Biochemist: The starting design is an antibody Fv against the cell division protein ZapA from Alphaproteobacteria.

Target: MAQVTVTINERSYQVVCDDGQEAHLSRLGTYVDKRADELVAAVGKVDDARLLVMVSLLLADELSDAYAELDAARAADEGVAAMMSAEESLSANMEDLAIRIENIAERLEQA

Starting design: VH: QVQLQESGPGLVKPSETLSLTCTVSGFTGSKDWWHWVRQAPGKGLEWLGVINYTGKTFYNTPFTSRLTISVDTSKNQFSLKLSSVTAADTAVYYCARDEKTYWDHWGQGTLVTVSS VL: EIVLTQSPDFQSVTPKEKVTITCRASQSVRIYLHWYQQKPDQSPKLLIKHATSLASGIPSRFSGSGSGTDFTLTINSLEAEDAATYYCQQTLSNPLTFGQGTKLEIK

Structure prediction before any mutation:
Amino acid sequence: MAQVTVTINERSYQVVCDDGQEAHLSRLGTYVDKRADELVAAVGKVDDARLLVMVSLLLADELSDAYAELDAARAADEGVAAMMSAEESLSANMEDLAIRIENIAERLEQA
Amino acid sequence: QVQLQESGPGLVKPSETLSLTCTVSGFTGSKDWWHWVRQAPGKGLEWLGVINYTGKTFYNTPFTSRLTISVDTSKNQFSLKLSSVTAADTAVYYCARDEKTYWDHWGQGTLVTVSS
Amino acid sequence: EIVLTQSPDFQSVTPKEKVTITCRASQSVRIYLHWYQQKPDQSPKLLIKHATSLASGIPSRFSGSGSGTDFTLTINSLEAEDAATYYCQQTLSNPLTFGQGTKLEIK
């Protein structure tokens, strides 16, 4: 196991990862940070814990929309193979996000 | 529209330092990751390393002692320095943008020849 | 290091035929596998991102499938402009690696 530092809204968080995946998680952290920037621009400054909850809900909402679009596509006969492959990609992204959300929640409960 | 352009000397002498710059235009201020990749003539692609807007880097292991990647956000540029070059470092060098783990924009590439 | 092995290394194909190129990873890369097209004297161009998603501006005759260790790039009705070298790339684990390439030529 390795650790990588992820910066979100100018705050640093240490996250556990598999060896060699530090860069991968760092790049995902940049994506989360971009979403946090958008939320701060929209609603102003909030404390770190509330901001991370808001980012988590935004990402969960986008994921819910993505699944709804995938379900609609599966109702059509065309593109069944492409839809199956897209579902695998989405599931992997969901798994990554779920792990990260759980780690954040554990840290907040311990603080 | 984002565009990347590599620049630098096309000829470098053995044992000296290869120095390249990637200039980003069209869209600036993005929190992206910027890669360097090279391709020896007739060969495949080799990842060298990556840098983000804060200067955080990850290097391919064989290059960690010779390679430095840096960023100048005021000029929308990032740079590569590879020290102690040999003929094996002759290649086309590319820079590329990484937004969501895939590389959607590549520079045109610049050939660097290491020769006496 | 995750080794990506492409098959075949080279294939000479007839226009309008279906072409299949495979990429096998030595360890799971989940969905973090991408496909690029490179024509002579040009930079690589992204075709497929995250194993299956078509990149912007890429014709629908290109498709990708797979996850984990076994991946496939398919060109359903080959066109002459598709003559190129194709690379798979994994971005899950450092060092980031590419397959050795598959060169397609037109008969």

How does it sit?

Structural biologist: All structures and binding outcomes here are computed predictions, not assay measurements. Numbering runs sequentially along each chain, without an antibody scheme.

The Fv lies mainly along one helix. Heavy-chain Phe58 rests on target Glu22, Ala23 and Ser26, and heavy-chain Trp33 covers target Ser26, Arg27 and Thr30. Salt bridges join heavy-chain Asp98 to target Arg27, heavy-chain Asp32 to target Lys34, and heavy-chain Lys31 to target Asp33 and Asp37. The light chain meets target Gly20, Gln21, His24 and Arg27, and also reaches the target's Ser85 to Asp96 stretch.

Biochemist: What happens in the first trial, with arginine in place of light-chain Thr91 in CDR-L3?

Structural biologist: It comes out behind in the prediction. Threonine makes a backbone hydrogen bond to target Arg27, whereas the variant cannot be placed reliably. A long, positive side chain may be unwelcome beside another arginine. The start remains the working design.

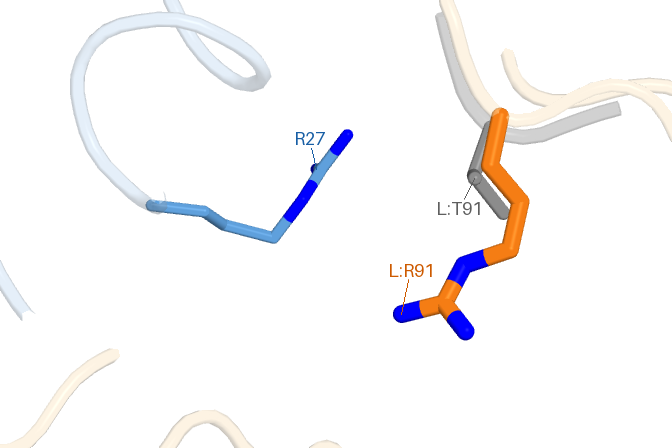
Arginine (orange) in place of light-chain Thr91 (gray), with target Arg27 (blue). Here and below, any dashes link polar atoms that lie close in one sampled model; the description keeps to bonds found in a majority of the models.

Biochemist: And glycine in place of heavy-chain Asp98, in CDR-H3?

Structural biologist: That is a large predicted loss, and it is discarded. Glycine has no carboxylate to pair with target Arg27, and no trustworthy binding arrangement emerges. The salt bridge is probably an anchor, although glycine could also loosen the loop.

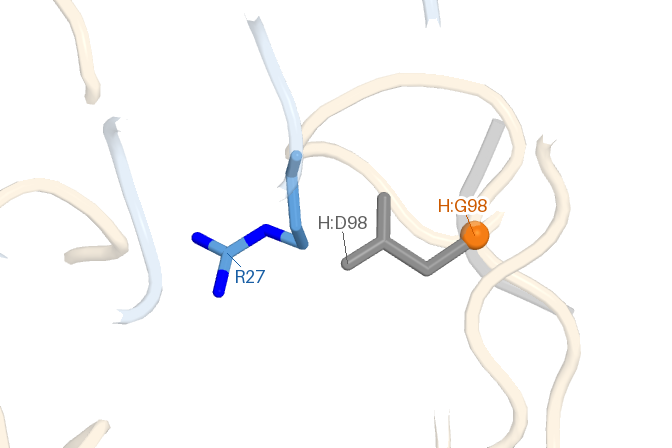
Glycine in place of heavy-chain Asp98, laid onto the earlier design's pose, with target Arg27.

Biochemist: What about arginine in place of light-chain Tyr32, in CDR-L1?

Structural biologist: Predicted binding is essentially unchanged, so tyrosine stays. Both residues lie against target His24, but arginine lacks the hydrogen bond to target Asn93. Elsewhere, heavy-chain Glu99 gains a backbone hydrogen bond to target Lys34 and heavy-chain Thr101 settles against target Arg27, which may compensate.

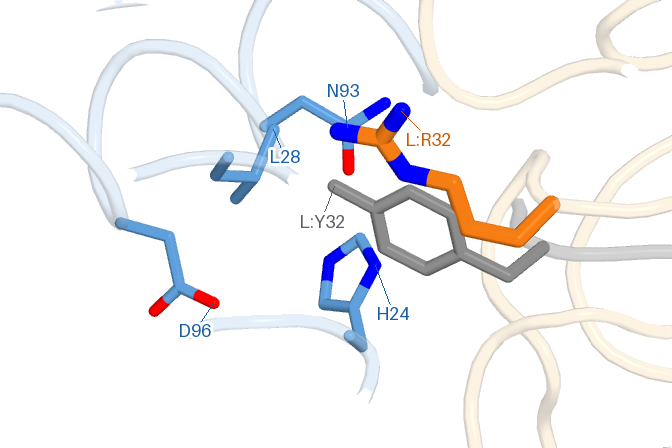
Arginine in place of light-chain Tyr32, with target His24, Leu28, Asn93 and Asp96.

Biochemist: How does tyrosine in place of light-chain Ser93, in CDR-L3, fare?

Structural biologist: The modelled interface improves, and this becomes the working design. Serine only grazes target Gly20, while tyrosine lies across Gly20 and Gln21 and hydrogen-bonds to the latter. Glycine leaves its backbone exposed, so this target loop plausibly suits a flat ring. Heavy-chain Glu99 also gains a backbone hydrogen bond to target Lys34, and heavy-chain Thr101 meets target Leu28.

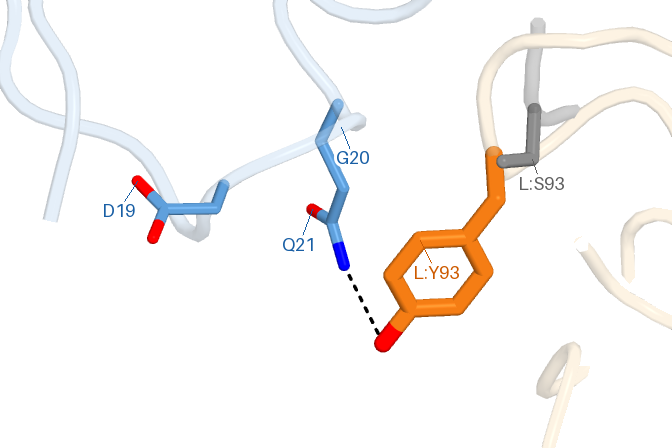
Tyrosine in place of light-chain Ser93, with target Asp19, Gly20 and Gln21.

Biochemist: The next trial puts glutamine in place of heavy-chain Lys56, isoleucine in place of light-chain Leu92 and aspartate in place of light-chain Tyr93. The result?

Structural biologist: Predicted binding is reduced, and none is kept. Lys56, in CDR-H2, hydrogen-bonds to target Ser26 and the backbone of target Thr5, while glutamine hardly reaches Ser26. Isoleucine preserves leucine's packing against target Gln21 and His24, but aspartate merely brushes the loop that tyrosine covers. Heavy-chain 56 and light-chain 93 are the likelier causes, though their effects cannot be separated.

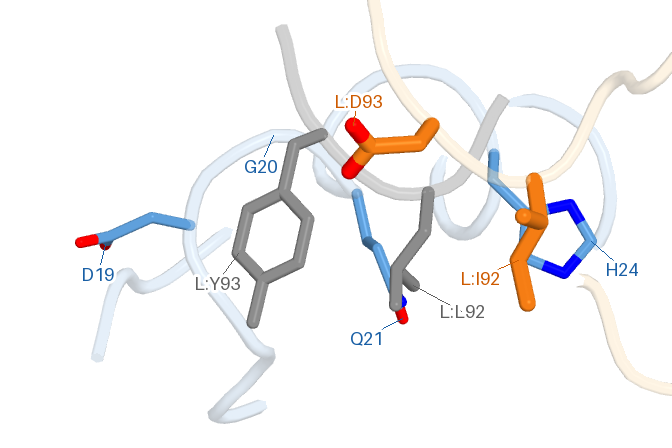
Isoleucine and aspartate in place of light-chain Leu92 and Tyr93, with target Asp19, Gly20, Gln21 and His24.

Biochemist: What about aspartate in place of heavy-chain Trp33, methionine in place of heavy-chain Thr101 and glutamine in place of light-chain Leu92?

Structural biologist: The modelled interface deteriorates sharply, so the set is dropped. In the working design, Trp33 of CDR-H1 spreads over the helix and hydrogen-bonds to target Thr30, Thr101 rests on target Arg27 and Leu28, and Leu92 meets target Gln21 and His24. The variant has no dependable pose to inspect. Exchanging a broad indole for a small charged group could well be costly, but the other mutations may contribute.

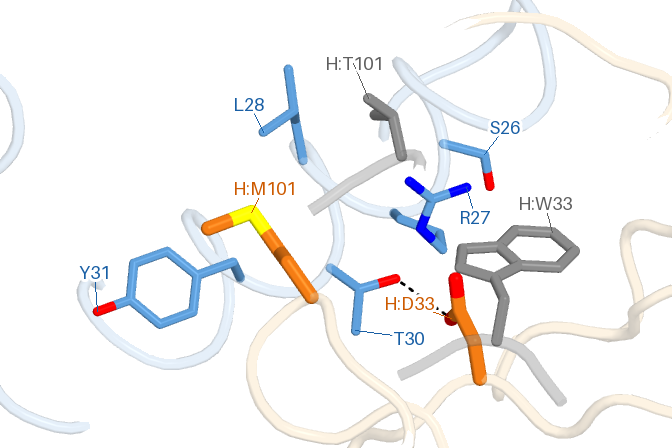
Aspartate and methionine in place of heavy-chain Trp33 and Thr101, with target Ser26, Arg27, Leu28, Thr30 and Tyr31.

Biochemist: And arginine in place of heavy-chain Lys56?

Structural biologist: It is predicted to be neutral, and lysine remains. Arginine reproduces the hydrogen bonds to the target's Thr5 backbone and Ser26, suggesting that either long, positive donor can span the gap.

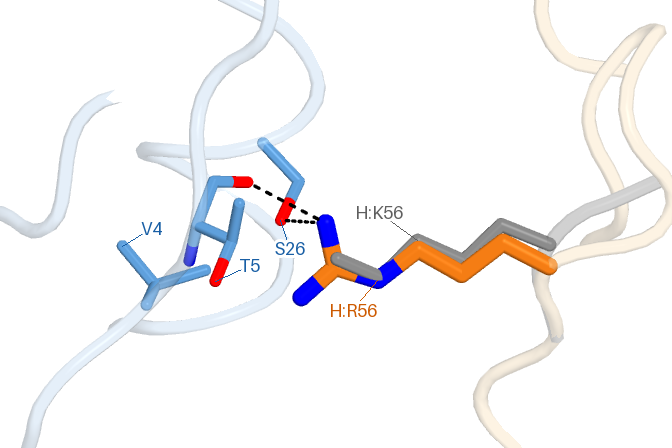
Arginine in place of heavy-chain Lys56, with target Val4, Thr5 and Ser26.

Biochemist: What does arginine in place of light-chain Tyr32 do in the current working design?

Structural biologist: Again it comes out about level in the prediction and is not adopted. Here tyrosine simply leans on target His24, as does arginine. Its flat guanidinium group and long stem may stand in for the ring.

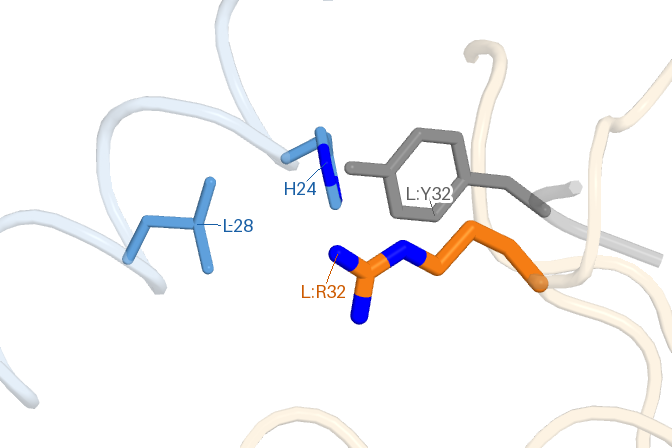
Arginine in place of light-chain Tyr32, with target His24 and Leu28.

Biochemist: Within light-chain CDR-L3, what follows from isoleucine in place of Thr91, leucine in place of Tyr93 and threonine in place of Leu96?

Structural biologist: Together they are predicted to be deleterious, and the working design stands. Isoleucine retains the backbone hydrogen bond to target Arg27. Leucine still covers target Gly20 and Gln21 but cannot supply tyrosine's hydrogen bond, and threonine loses Leu96's faint touch on target Arg27. The binder also shifts, and heavy-chain Thr101 leaves target Leu28, so the cause may be spread across several changes.

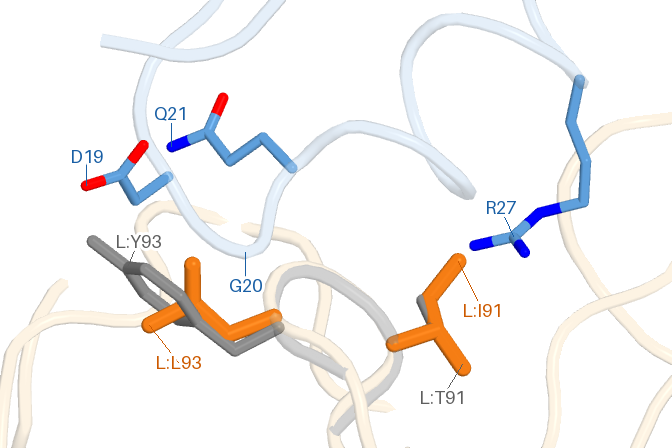
Isoleucine and leucine in place of light-chain Thr91 and Tyr93, the old binder laid onto the new pose, with target Asp19, Gly20, Gln21 and Arg27.

Biochemist: How about leucine in place of heavy-chain Lys100, in CDR-H3?

Structural biologist: That is a predicted gain, and it is carried forward. Both side chains pack against target Tyr31, but leucine presumably suits the aromatic ring better because it brings no charge that needs water. Light-chain Ile31 also picks up packing with target Ser89, while heavy-chain Glu99 and Thr101 lose their respective contacts with target Lys34 and Leu28, which therefore seem dispensable.

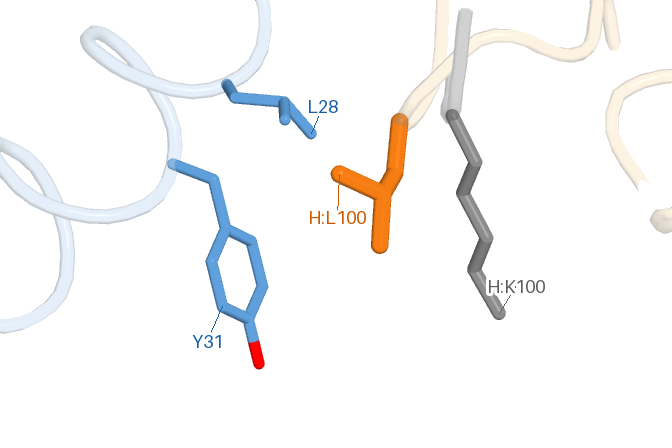
Leucine in place of heavy-chain Lys100, with target Leu28 and Tyr31.

Biochemist: A heavy-chain trial has asparagine in place of Asp32, aspartate in place of Asn52 and leucine in place of Trp103. How does it compare?

Structural biologist: It comes out ahead in the prediction, and all three mutations enter the working design. The contacts do not explain why. Asn32 in CDR-H1 gives up the salt bridge to target Lys34, and positions 52 in CDR-H2 and 103 in CDR-H3 make no lasting contact before or after. No single mutation can take the credit.

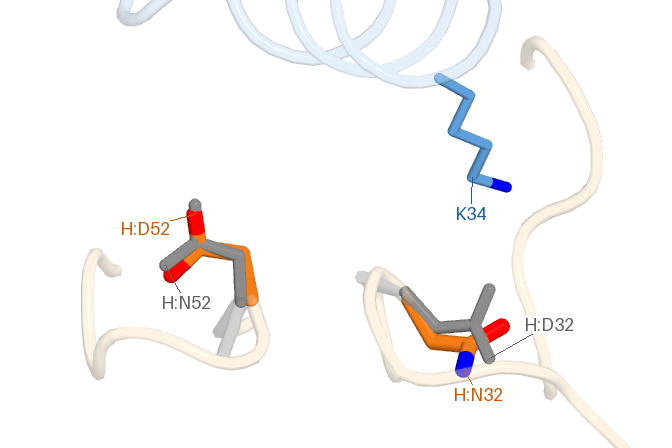
Asparagine and aspartate in place of heavy-chain Asp32 and Asn52, with target Lys34.

Biochemist: And aspartate in place of light-chain Asn94, in CDR-L3?

Structural biologist: The prediction scarcely moves, so asparagine stays. The main-chain hydrogen bond with target Gly20 survives. Aspartate adds packing against target Gly20 and Ala23 and a hydrogen bond to the Ala23 backbone, but its negative charge lies near target Glu22. Repulsion may cancel the added contacts.

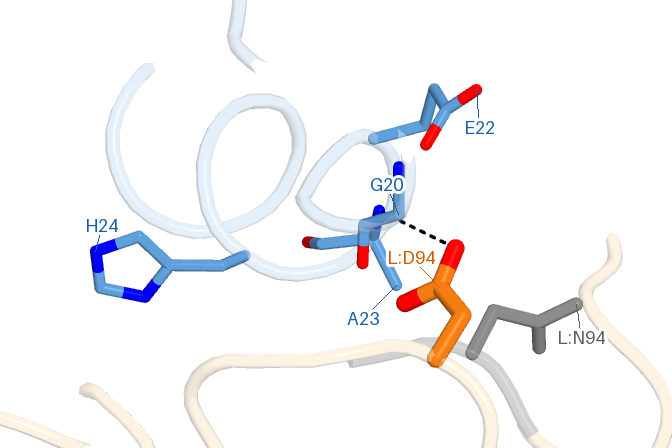
Aspartate in place of light-chain Asn94, with target Gly20, Glu22, Ala23 and His24.

Biochemist: What about phenylalanine in place of heavy-chain Tyr53, in CDR-H2?

Structural biologist: This mutation is predicted to be neutral and is left out. Tyrosine only skims target Asp33, and phenylalanine makes no consistent contact, so the hydroxyl appears to contribute little.

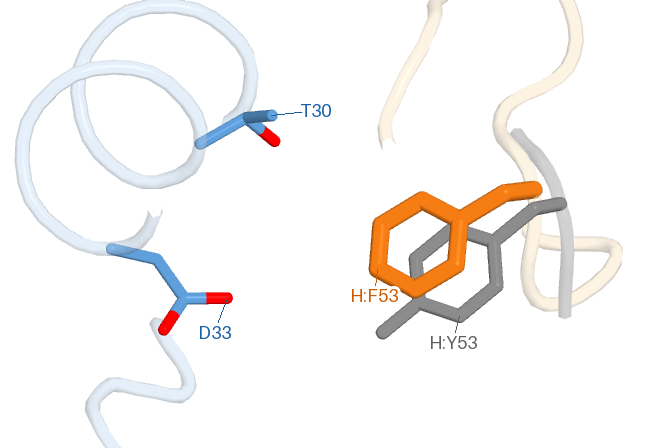
Phenylalanine in place of heavy-chain Tyr53, with target Thr30 and Asp33.

Biochemist: A light-chain trial has leucine in place of Arg30, valine in place of Leu33 and aspartate in place of Tyr93. What happens?

Structural biologist: Predicted binding is reduced, and the set is not kept. In CDR-L1, Arg30 has already lost its initial salt bridge to target Asp96, and leucine just grazes that residue. Light-chain position 33 has no stable contact either way. At light-chain 93, aspartate still meets target Gly20 but loses both packing and hydrogen bonding with target Gln21. That is a plausible cause, although this trial does not isolate it.

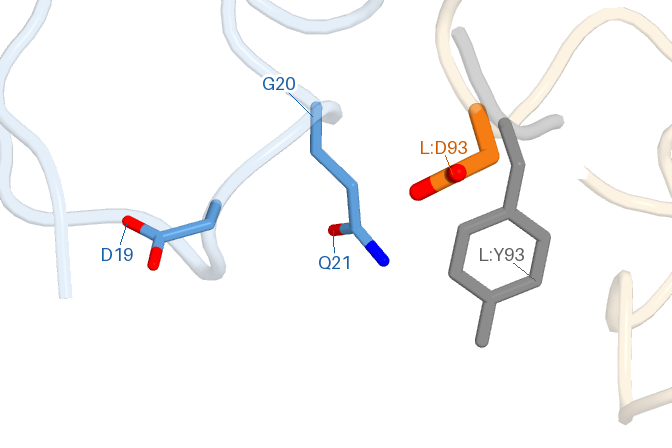
Aspartate in place of light-chain Tyr93, with target Asp19, Gly20 and Gln21.

Biochemist: And isoleucine in place of heavy-chain Leu100?

Structural biologist: Predicted binding is about the same, so leucine stays. Isoleucine keeps the packing against target Tyr31 and also reaches target Arg27, Leu28 and Thr30. Being hydrophobic seems to matter more here than touching additional residues.

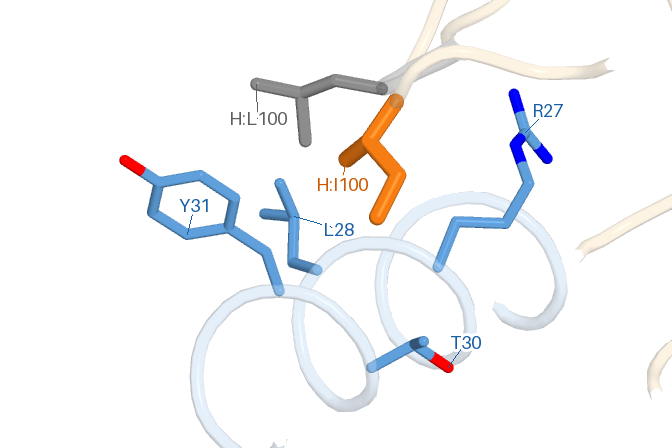
Isoleucine in place of heavy-chain Leu100, with target Arg27, Leu28, Thr30 and Tyr31.

Biochemist: Which design is best overall?

Structural biologist: The one with light-chain Tyr93 and heavy-chain Asn32, Asp52, Leu100 and Leu103. It comes out far ahead of the start in the prediction, with a confidently modelled interface.

Its sequence: VH: QVQLQESGPGLVKPSETLSLTCTVSGFTGSKNWWHWVRQAPGKGLEWLGVIDYTGKTFYNTPFTSRLTISVDTSKNQFSLKLSSVTAADTAVYYCARDELTYLDHWGQGTLVTVSS VL: EIVLTQSPDFQSVTPKEKVTITCRASQSVRIYLHWYQQKPDQSPKLLIKHATSLASGIPSRFSGSGSGTDFTLTINSLEAEDAATYYCQQTLYNPLTFGQGTKLEIK

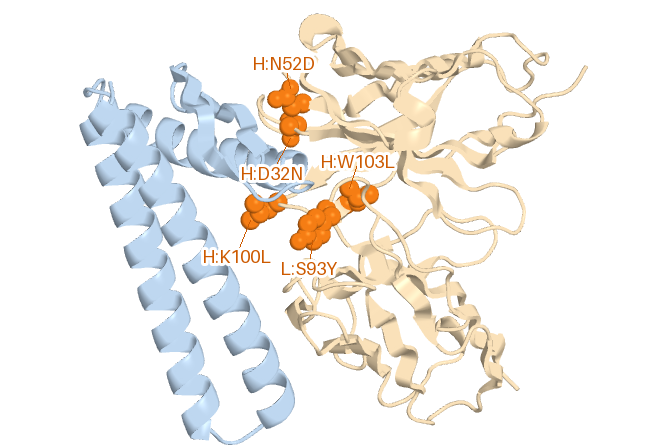
The whole final complex, with the target pale blue, the binder pale orange and side chains that differ from the start as orange spheres.

Biochemist: So what does this target want from a binder?

Structural biologist: The predictions favor covering the target helix from Glu22 to Asp37 and the loop just before it. Single mutations support an aspartate at heavy-chain 98 for target Arg27, an aliphatic side chain at heavy-chain 100 for target Tyr31, and a tyrosine at light-chain 93 for target Gly20 and Gln21. Lysine or arginine serves at heavy-chain 56, and tyrosine or arginine at light-chain 32.

The modelled interface also rests on aromatic packing from heavy-chain Trp33 and Phe58, aliphatic packing from light-chain Leu92, and the positive charge of heavy-chain Lys31 beside target Asp33 and Asp37, though none of these is varied alone. Light-chain 91 and 94 supply backbone hydrogen bonds.

The predictions disfavor glycine at heavy-chain 98, arginine at light-chain 91, and the combinations that remove heavy-chain Trp33 or light-chain Tyr93. An acidic side chain near target Glu22 brings no predicted gain, even with extra contacts.